# Side-chain swaps in a nanobody designed against DifB

Target, the DifB protein of Actinomycetes: MTPAELRTTLLEFALSLPEAWRDAPWGEEDVVVKVRKKIFAFLGSDEDPSSVTVKLRDGHGHAMSLPGAKPTGYGLGRHGWVSLPLAEVAEDVELLCDWVEESYRLVAPKTLVARLDADADPAV

Starting nanobody: QLQLQESGPGLVKPSETLSLTCTVSGGSISEEFSLWSWIRQPPGKGLEWIGHIDHEGSTKYNPSLKNRVTISVDTSKNQFSLKLSSVTAADTAVYYCARTNLLTGEIDSRGQGTLVTVSS

Co-folded model of the target and the binder:
Amino acid sequence: MTPAELRTTLLEFALSLPEAWRDAPWGEEDVVVKVRKKIFAFLGSDEDPSSVTVKLRDGHGHAMSLPGAKPTGYGLGRHGWVSLPLAEVAEDVELLCDWVEESYRLVAPKTLVARLDADADPAV
Amino acid sequence: QLQLQESGPGLVKPSETLSLTCTVSGGSISEEFSLWSWIRQPPGKGLEWIGHIDHEGSTKYNPSLKNRVTISVDTSKNQFSLKLSSVTAADTAVYYCARTNLLTGEIDSRGQGTLVTVSS
Repeated sequence: MTPAELRTTLLEFALSLPEAWRDAPWGEEDVVVKVRKKIFAFLGSDEDPSSVTVKLRDGHGHAMSLPGAKPTGYGLGRHGWVSLPLAEVAEDVELLCDWVEESYRLVAPKTLVARLDADADPAV
Repeated sequence: QLQLQESGPGLVKPSETLSLTCTVSGGSISEEFSLWSWIRQPPGKGLEWIGHIDHEGSTKYNPSLKNRVTISVDTSKNQFSLKLSSVTAADTAVYYCARTNLLTGEIDSRGQGTLVTVSS
């Protein structure tokens, strides 16, 4: 899977989460996905699909072990944000989607996370 | 209350450098998750993001402008600045400094704006 294809897959997955929406607060070079007012994924641009940036807790150690993974700049790395180069991780689309979902779960209101849980496991 | 105030010349000749300073009061420029931003609004047009800087000096610029833009920060004066080189009439606009929340991408404080006219 190319970095561009991987980026598109991650963007589509992020947008599938409850009330997720696309924004470009610093122009189209800086596409983000938000829930309510908060960013849970940074995806850059179609023309330069170099990295994905997400907030992690459970997945943080694994993500940081991958080639080229870095704590996110602007002080975000002190708060669990990791930047992952798409060229180095292109074979692990399911894992990256899981990390996008983890970021969503850390950022989103509890009621939306509860909806996500109910959809994934509609018991009784 | 955080306040931002733009200062600098209102008239700049073509081919010269536009230079503006934003003075931050009622808060610290060293605040975590704050991006100190420059935006502009040309006459009759929407807002255009120019770029931003954090208190540690990390910058990001609008790609359409990046070869002409320098943003710098002086934490000791609680100020940040814009230099836009090689200006033309297309750079005539109201210029605003602002604080952008890094976690939301939204402006939560903005200056009054200052008109800069590029004219002979």

The target site combines loops bearing Trp26, Asp30, Lys37 and Tyr74, strand residues Lys34, Lys38 and Ile39, and helical residues Leu76, Arg78 and His79. The binder's CDR1 meets the helical patch, CDR2 lies against the loops, and CDR3 spans from the loops to the strands.

All structures and outcomes here are computed, and none has been measured. Numbering runs sequentially along each chain, without an antibody scheme. Every swap is made in the incumbent, the best binder design so far.

## 1. Position 103

Changing leucine 103 to isoleucine in CDR3 makes predicted affinity much lower. The backbone hydrogen bond to target Ile39 survives, and isoleucine adds packing against target Lys38. These contacts do not explain the loss, although branching close to the backbone may be awkward here.

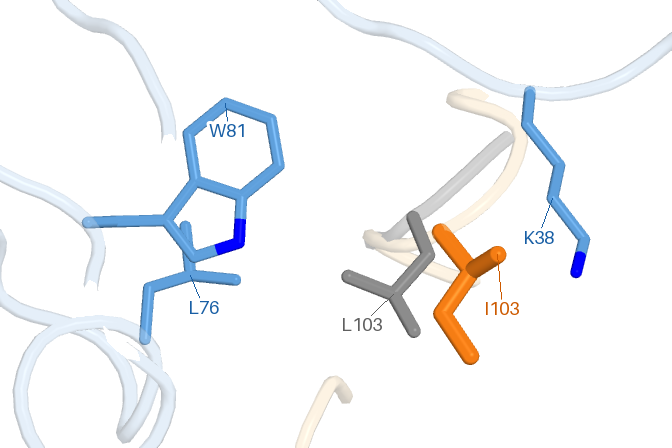
Leucine 103 to isoleucine, with the old side chain gray, the new one orange, and target Lys38, Leu76 and Trp81 blue. Each close-up shows one of several predicted models, with close polar atoms joined by dashes; the description keeps to bonds found in a majority of the models.

## 2. Position 54

With aspartate 54 to asparagine in CDR2, predicted affinity is higher, and the variant becomes the incumbent. Both side chains rest against target Tyr74, but that tyrosine now also hydrogen-bonds to binder His52 and the Thr59 backbone, and packs with His52. A neutral amide may suit the ring's surroundings better than a carboxylate, which is costly to remove from water.

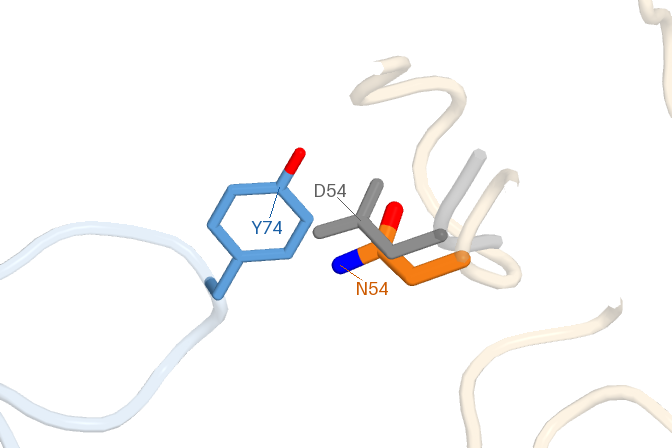
Aspartate 54 to asparagine, beside target Tyr74.

## 3. Positions 32 and 52

Glutamate 32 to leucine in CDR1 and histidine 52 to tyrosine in CDR2 together lower predicted affinity sharply. Leucine cannot replace the salt bridge to target Arg78 or the hydrogen bond to target His79. Binder Tyr52 keeps target Trp26 but loses Tyr74. Either swap could be responsible.

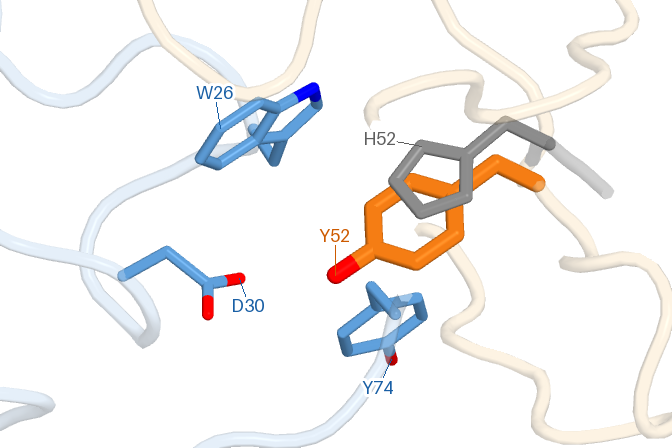
Histidine 52 to tyrosine, with target Trp26, Asp30 and Tyr74.

## 4. Position 106

Swapping glutamate 106 to leucine in CDR3 leaves predicted affinity about the same, so the incumbent stays. A salt bridge with target Lys34 gives way to packing against target Lys37. Lysine offers both a charged tip and a hydrocarbon stem, and the two interactions may be of similar value.

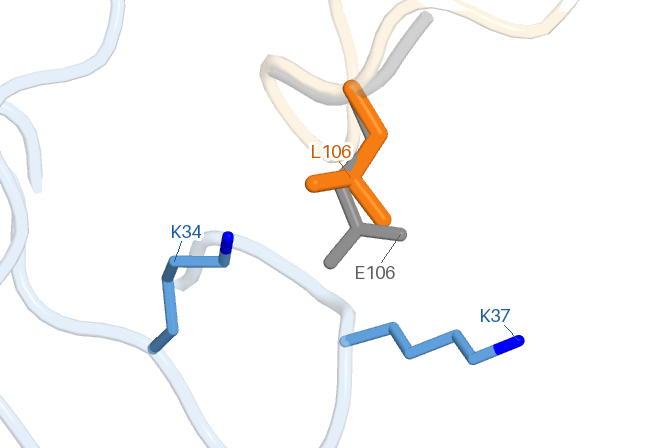
Glutamate 106 to leucine, with target Lys34 and Lys37.

## 5. Position 102

After the CDR3 swap of leucine 102 to glutamine, predicted affinity is lower. Leucine touches target Trp26, Tyr74 and Leu76; glutamine loses Trp26, and binder His52 loses its hydrogen bond to Tyr74. A polar amide probably fits this largely hydrophobic cluster poorly.

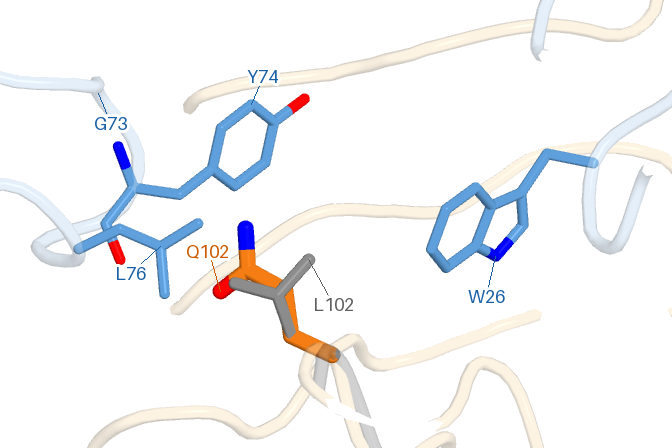
Leucine 102 to glutamine, with target Trp26, Tyr74 and Leu76.

## 6. Positions 33 and 54

Combining phenylalanine 33 to tyrosine in CDR1 with asparagine 54 to serine gives far lower predicted affinity. Tyrosine keeps the ring contacts with target Leu76 and His79 and adds a hydrogen bond to His79. Serine still touches target Tyr74, but binder His52 disengages from it. The added bond apparently cannot offset the other changes.

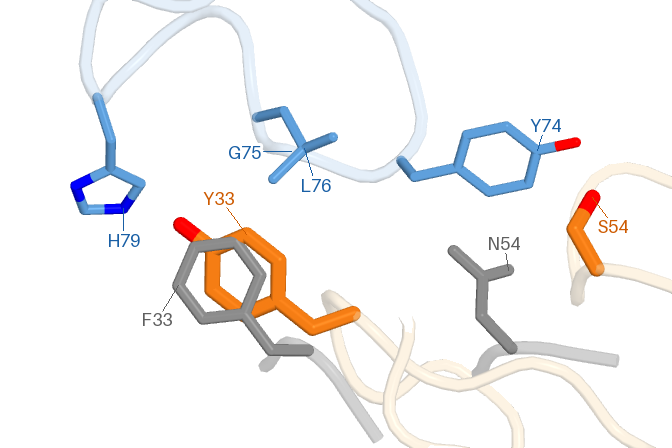
Phenylalanine 33 to tyrosine and asparagine 54 to serine, with target Tyr74, Leu76 and His79.

## 7. Positions 58 and 102

This variant pairs serine 58 to glutamate in CDR2 with leucine 102 to isoleucine. Predicted affinity is higher, and both swaps are carried forward. The longer glutamate keeps serine's packing against target Tyr74 and also hydrogen-bonds to its backbone. Isoleucine retains target Tyr74 and Leu76 but loses Trp26, while binder Leu103 gains target Trp81. Glutamine at 102 also loses Trp26, so polarity may better explain that earlier result. Neither swap can be credited alone.

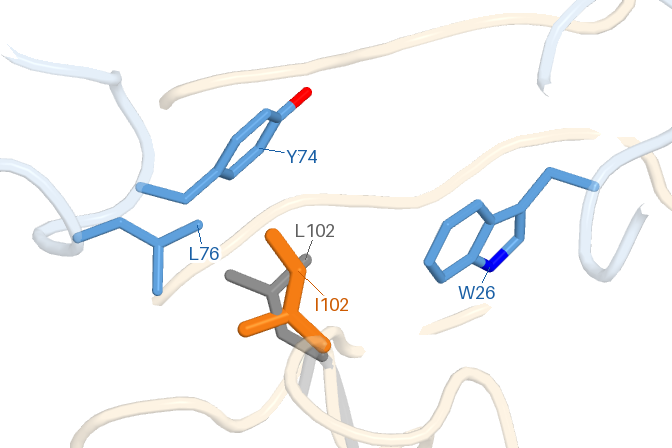
Leucine 102 to isoleucine, with target Trp26, Tyr74 and Leu76.

## 8. Position 59

Threonine 59 to arginine in CDR2 leaves predicted affinity essentially unchanged and is not kept. Both residues hydrogen-bond to target Tyr74 through their backbone, which probably explains why the side chain matters little.

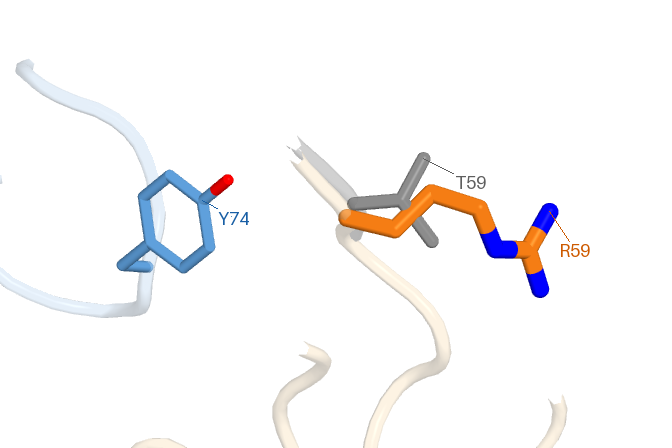
Threonine 59 to arginine, beside target Tyr74.

## 9. Positions 105 and 106

With glycine 105 to alanine and glutamate 106 to valine in CDR3, predicted affinity holds roughly level, and the incumbent stands. Alanine settles against target Pro25 and Trp26, which glycine only grazes. Valine gives up the salt bridge to target Lys34 and finds no lasting partner. The effects may cancel, or both may be small.

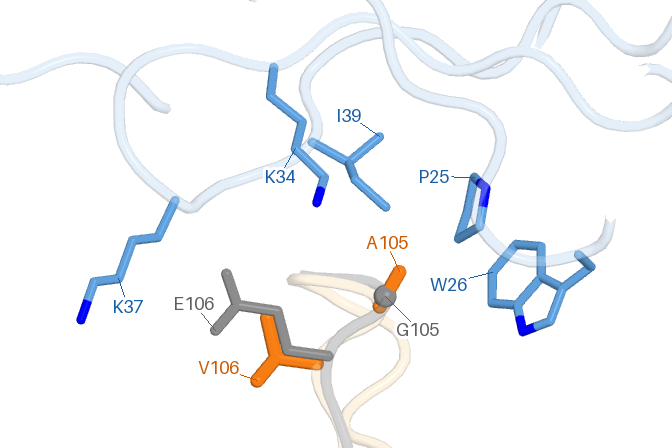
Glycine 105 to alanine and glutamate 106 to valine, with target Pro25, Trp26 and Lys34.

## 10. Positions 56 and 102

Glutamate 56 to arginine in CDR2, together with isoleucine 102 to arginine, yields much lower predicted affinity. In the incumbent, the glutamate forms a salt bridge with target Arg78, and the isoleucine lies against target Tyr74 and Leu76. The variant cannot be placed reliably on the target, so its contacts are unknown. Repulsion from Arg78 and charge in a hydrophobic cluster are both plausible causes.

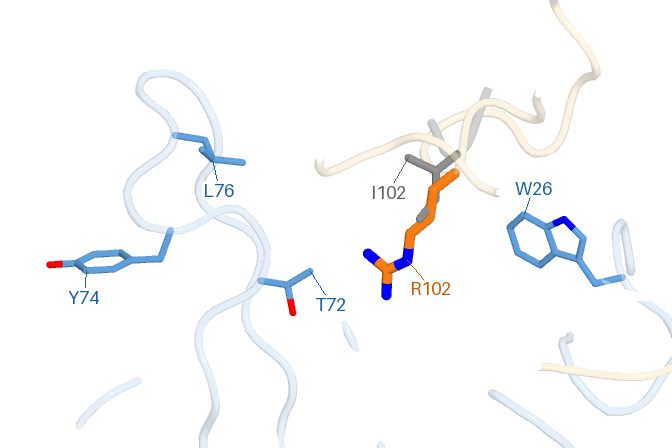
Isoleucine 102 to arginine, with target Trp26, Tyr74 and Leu76.

## 11. Positions 60 and 104

For lysine 60 to alanine in CDR2 with threonine 104 to tryptophan in CDR3, predicted affinity is lower. Alanine removes the salt bridge to target Asp30. Tryptophan preserves the backbone hydrogen bond to target Lys34 and the packing against Lys37, and also reaches target Lys38. The lost charge pair may outweigh the added surface, but the swaps are not tested separately.

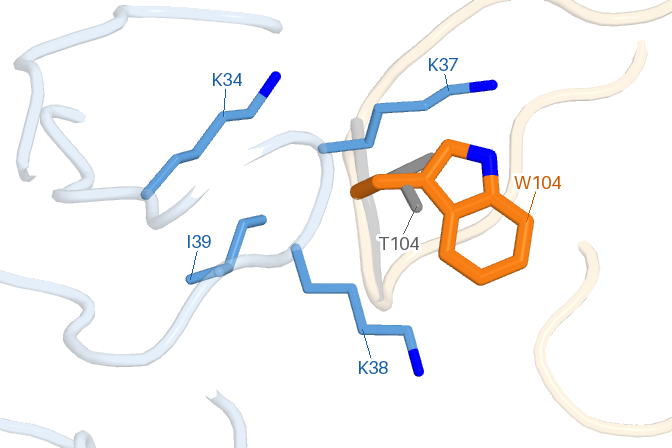
Threonine 104 to tryptophan, with target Lys34, Lys37 and Lys38.

## 12. Position 52

Changing histidine 52 to methionine makes little difference to predicted affinity, and histidine is retained. Methionine keeps target Trp26 but neither packs nor bonds with target Tyr74. Binder Leu35 loses both rings, and binder Asn54 loses Tyr74. The contacts do not explain why these losses cost so little.

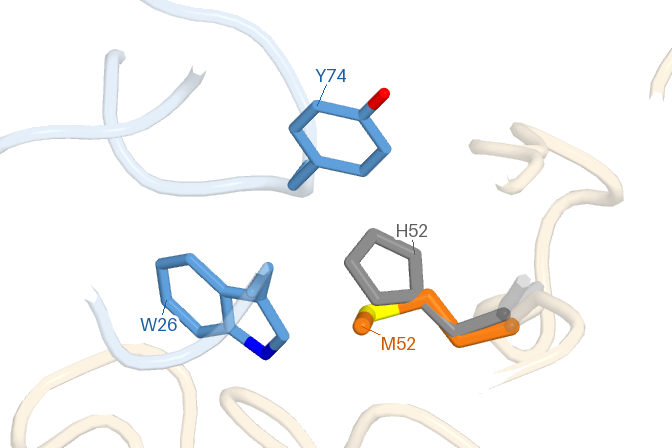
Histidine 52 to methionine, with target Trp26 and Tyr74.

## 13. Positions 32 and 105

Glutamate 32 to aspartate and glycine 105 to arginine produce a large drop in predicted affinity. The shorter acid still pairs with target Arg78 but no longer reaches target His79. Arginine spreads across target Pro25, Trp26, Val32, Ile39 and Phe42 and forms a salt bridge with Asp30. Extra contact is thus no guarantee of improvement: burying a bulky charged group, losing His79, or both may cost more.

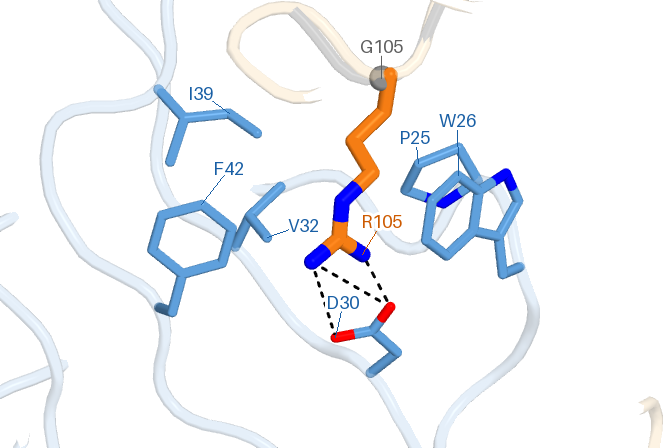
Glycine 105 to arginine, with target Trp26, Asp30, Ile39 and Phe42.

## 14. Positions 54 and 58

When asparagine 54 to isoleucine accompanies glutamate 58 to tryptophan, predicted affinity is far lower. Isoleucine still touches target Tyr74, but tryptophan makes no persistent contact. The hydrogen bonds to Tyr74 from binder Glu58 and the Thr59 backbone disappear, suggesting that hydrophobic bulk is a poor substitute for these polar links.

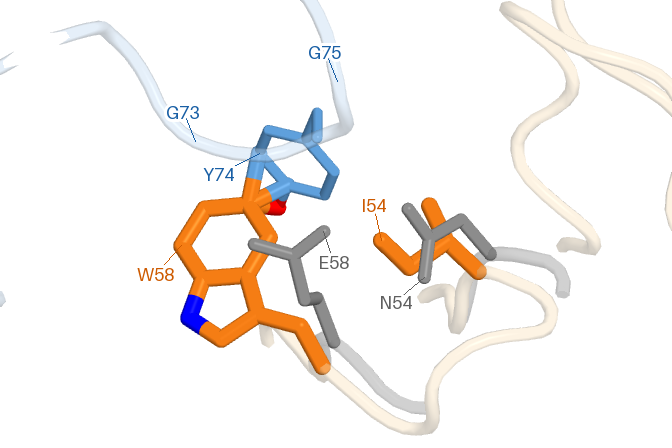
Asparagine 54 to isoleucine and glutamate 58 to tryptophan, with target Gly73, Tyr74 and Gly75.

## 15. Position 33

Phenylalanine 33 to serine lowers predicted affinity greatly. The ring lies against target Leu76 and His79, whereas serine merely brushes target Tyr74 and Leu76. Tyr74 also loses its packing with binder His52 and its bond to binder Thr59. The phenylalanine probably both covers the helical patch and steadies the neighboring interface.

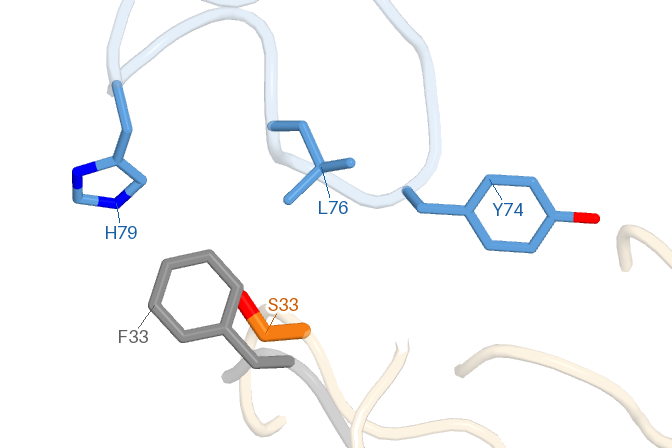
Phenylalanine 33 to serine, with target Tyr74, Leu76 and His79.

## 16. Positions 103 and 104

A variant carrying leucine 103 to tryptophan and threonine 104 to isoleucine has much lower predicted affinity. Both positions keep their backbone hydrogen bonds. Packing at 103 extends from target Trp81 to Leu76 and His79, and at 104 from target Lys37 to Lys38. Binder Glu32, however, loses its hold on His79. The large indole may intrude there, although its effect is not isolated.

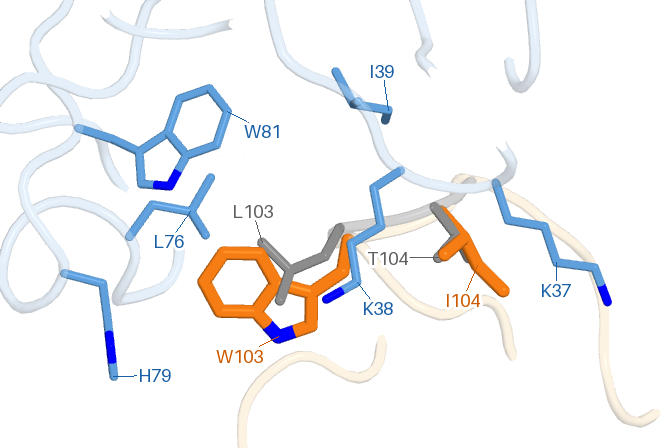
Leucine 103 to tryptophan and threonine 104 to isoleucine, with target Lys37, Lys38, His79 and Trp81.

## 17. Positions 100 and 106

With threonine 100 to glycine and glutamate 106 to leucine in CDR3, predicted affinity is higher, and both swaps are kept. The incumbent's threonine only skims target Trp26, and glycine has no stable contact. Leucine again trades the target Lys34 salt bridge for packing against Lys37. Meanwhile, binder Ile102 gains target Trp26 and Phe42, and binder Leu103 gains target Leu76. Because the leucine swap alone is neutral in an earlier incumbent, glycine may be letting the loop settle closer, though the pair could act jointly.

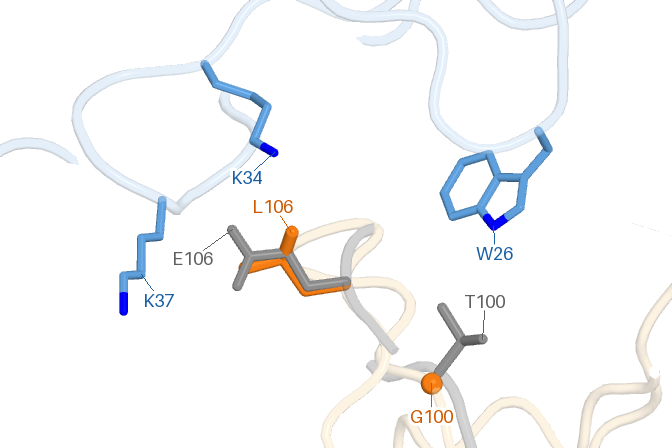
Threonine 100 to glycine and glutamate 106 to leucine, with target Trp26, Lys34 and Lys37.

## What the predictions favor

Variant 17 is the best design overall, with far higher predicted affinity than the start. It carries the new residues Asn54, Glu58, Gly100, Ile102 and Leu106.

Final nanobody: QLQLQESGPGLVKPSETLSLTCTVSGGSISEEFSLWSWIRQPPGKGLEWIGHINHEGETKYNPSLKNRVTISVDTSKNQFSLKLSSVTAADTAVYYCARGNILTGLIDSRGQGTLVTVSS

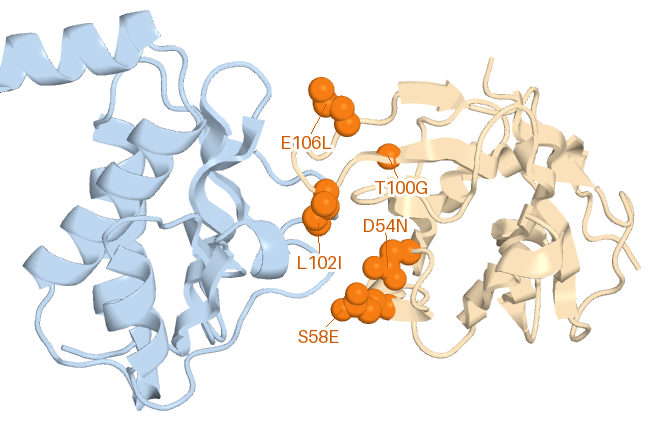
The final complex, with the target pale blue, the binder pale orange, and side chains that differ from the start as orange spheres.

The predictions favor a hydrophobic center bordered by polar contacts. On the binder, this means phenylalanine at 33 against target Leu76 and His79, an aliphatic residue at 102 among the target's aromatic rings, and leucine at 103, its backbone bonded to target Ile39. Around target Tyr74, they favor a neutral amide at 54. Glutamate at 58 and glycine at 100 also belong to the preferred design, though each arrives with another swap.

On the less direct evidence of paired swaps, they favor keeping binder Glu32 and Glu56 opposite target Arg78, and binder Lys60 opposite target Asp30. Binder positions 52, 59 and 106 tolerate some change. The predictions disfavor serine at 33, a polar residue at 102 and isoleucine at 103, and counsel caution with very bulky side chains at 58 and 103 to 105, even where these add contacts.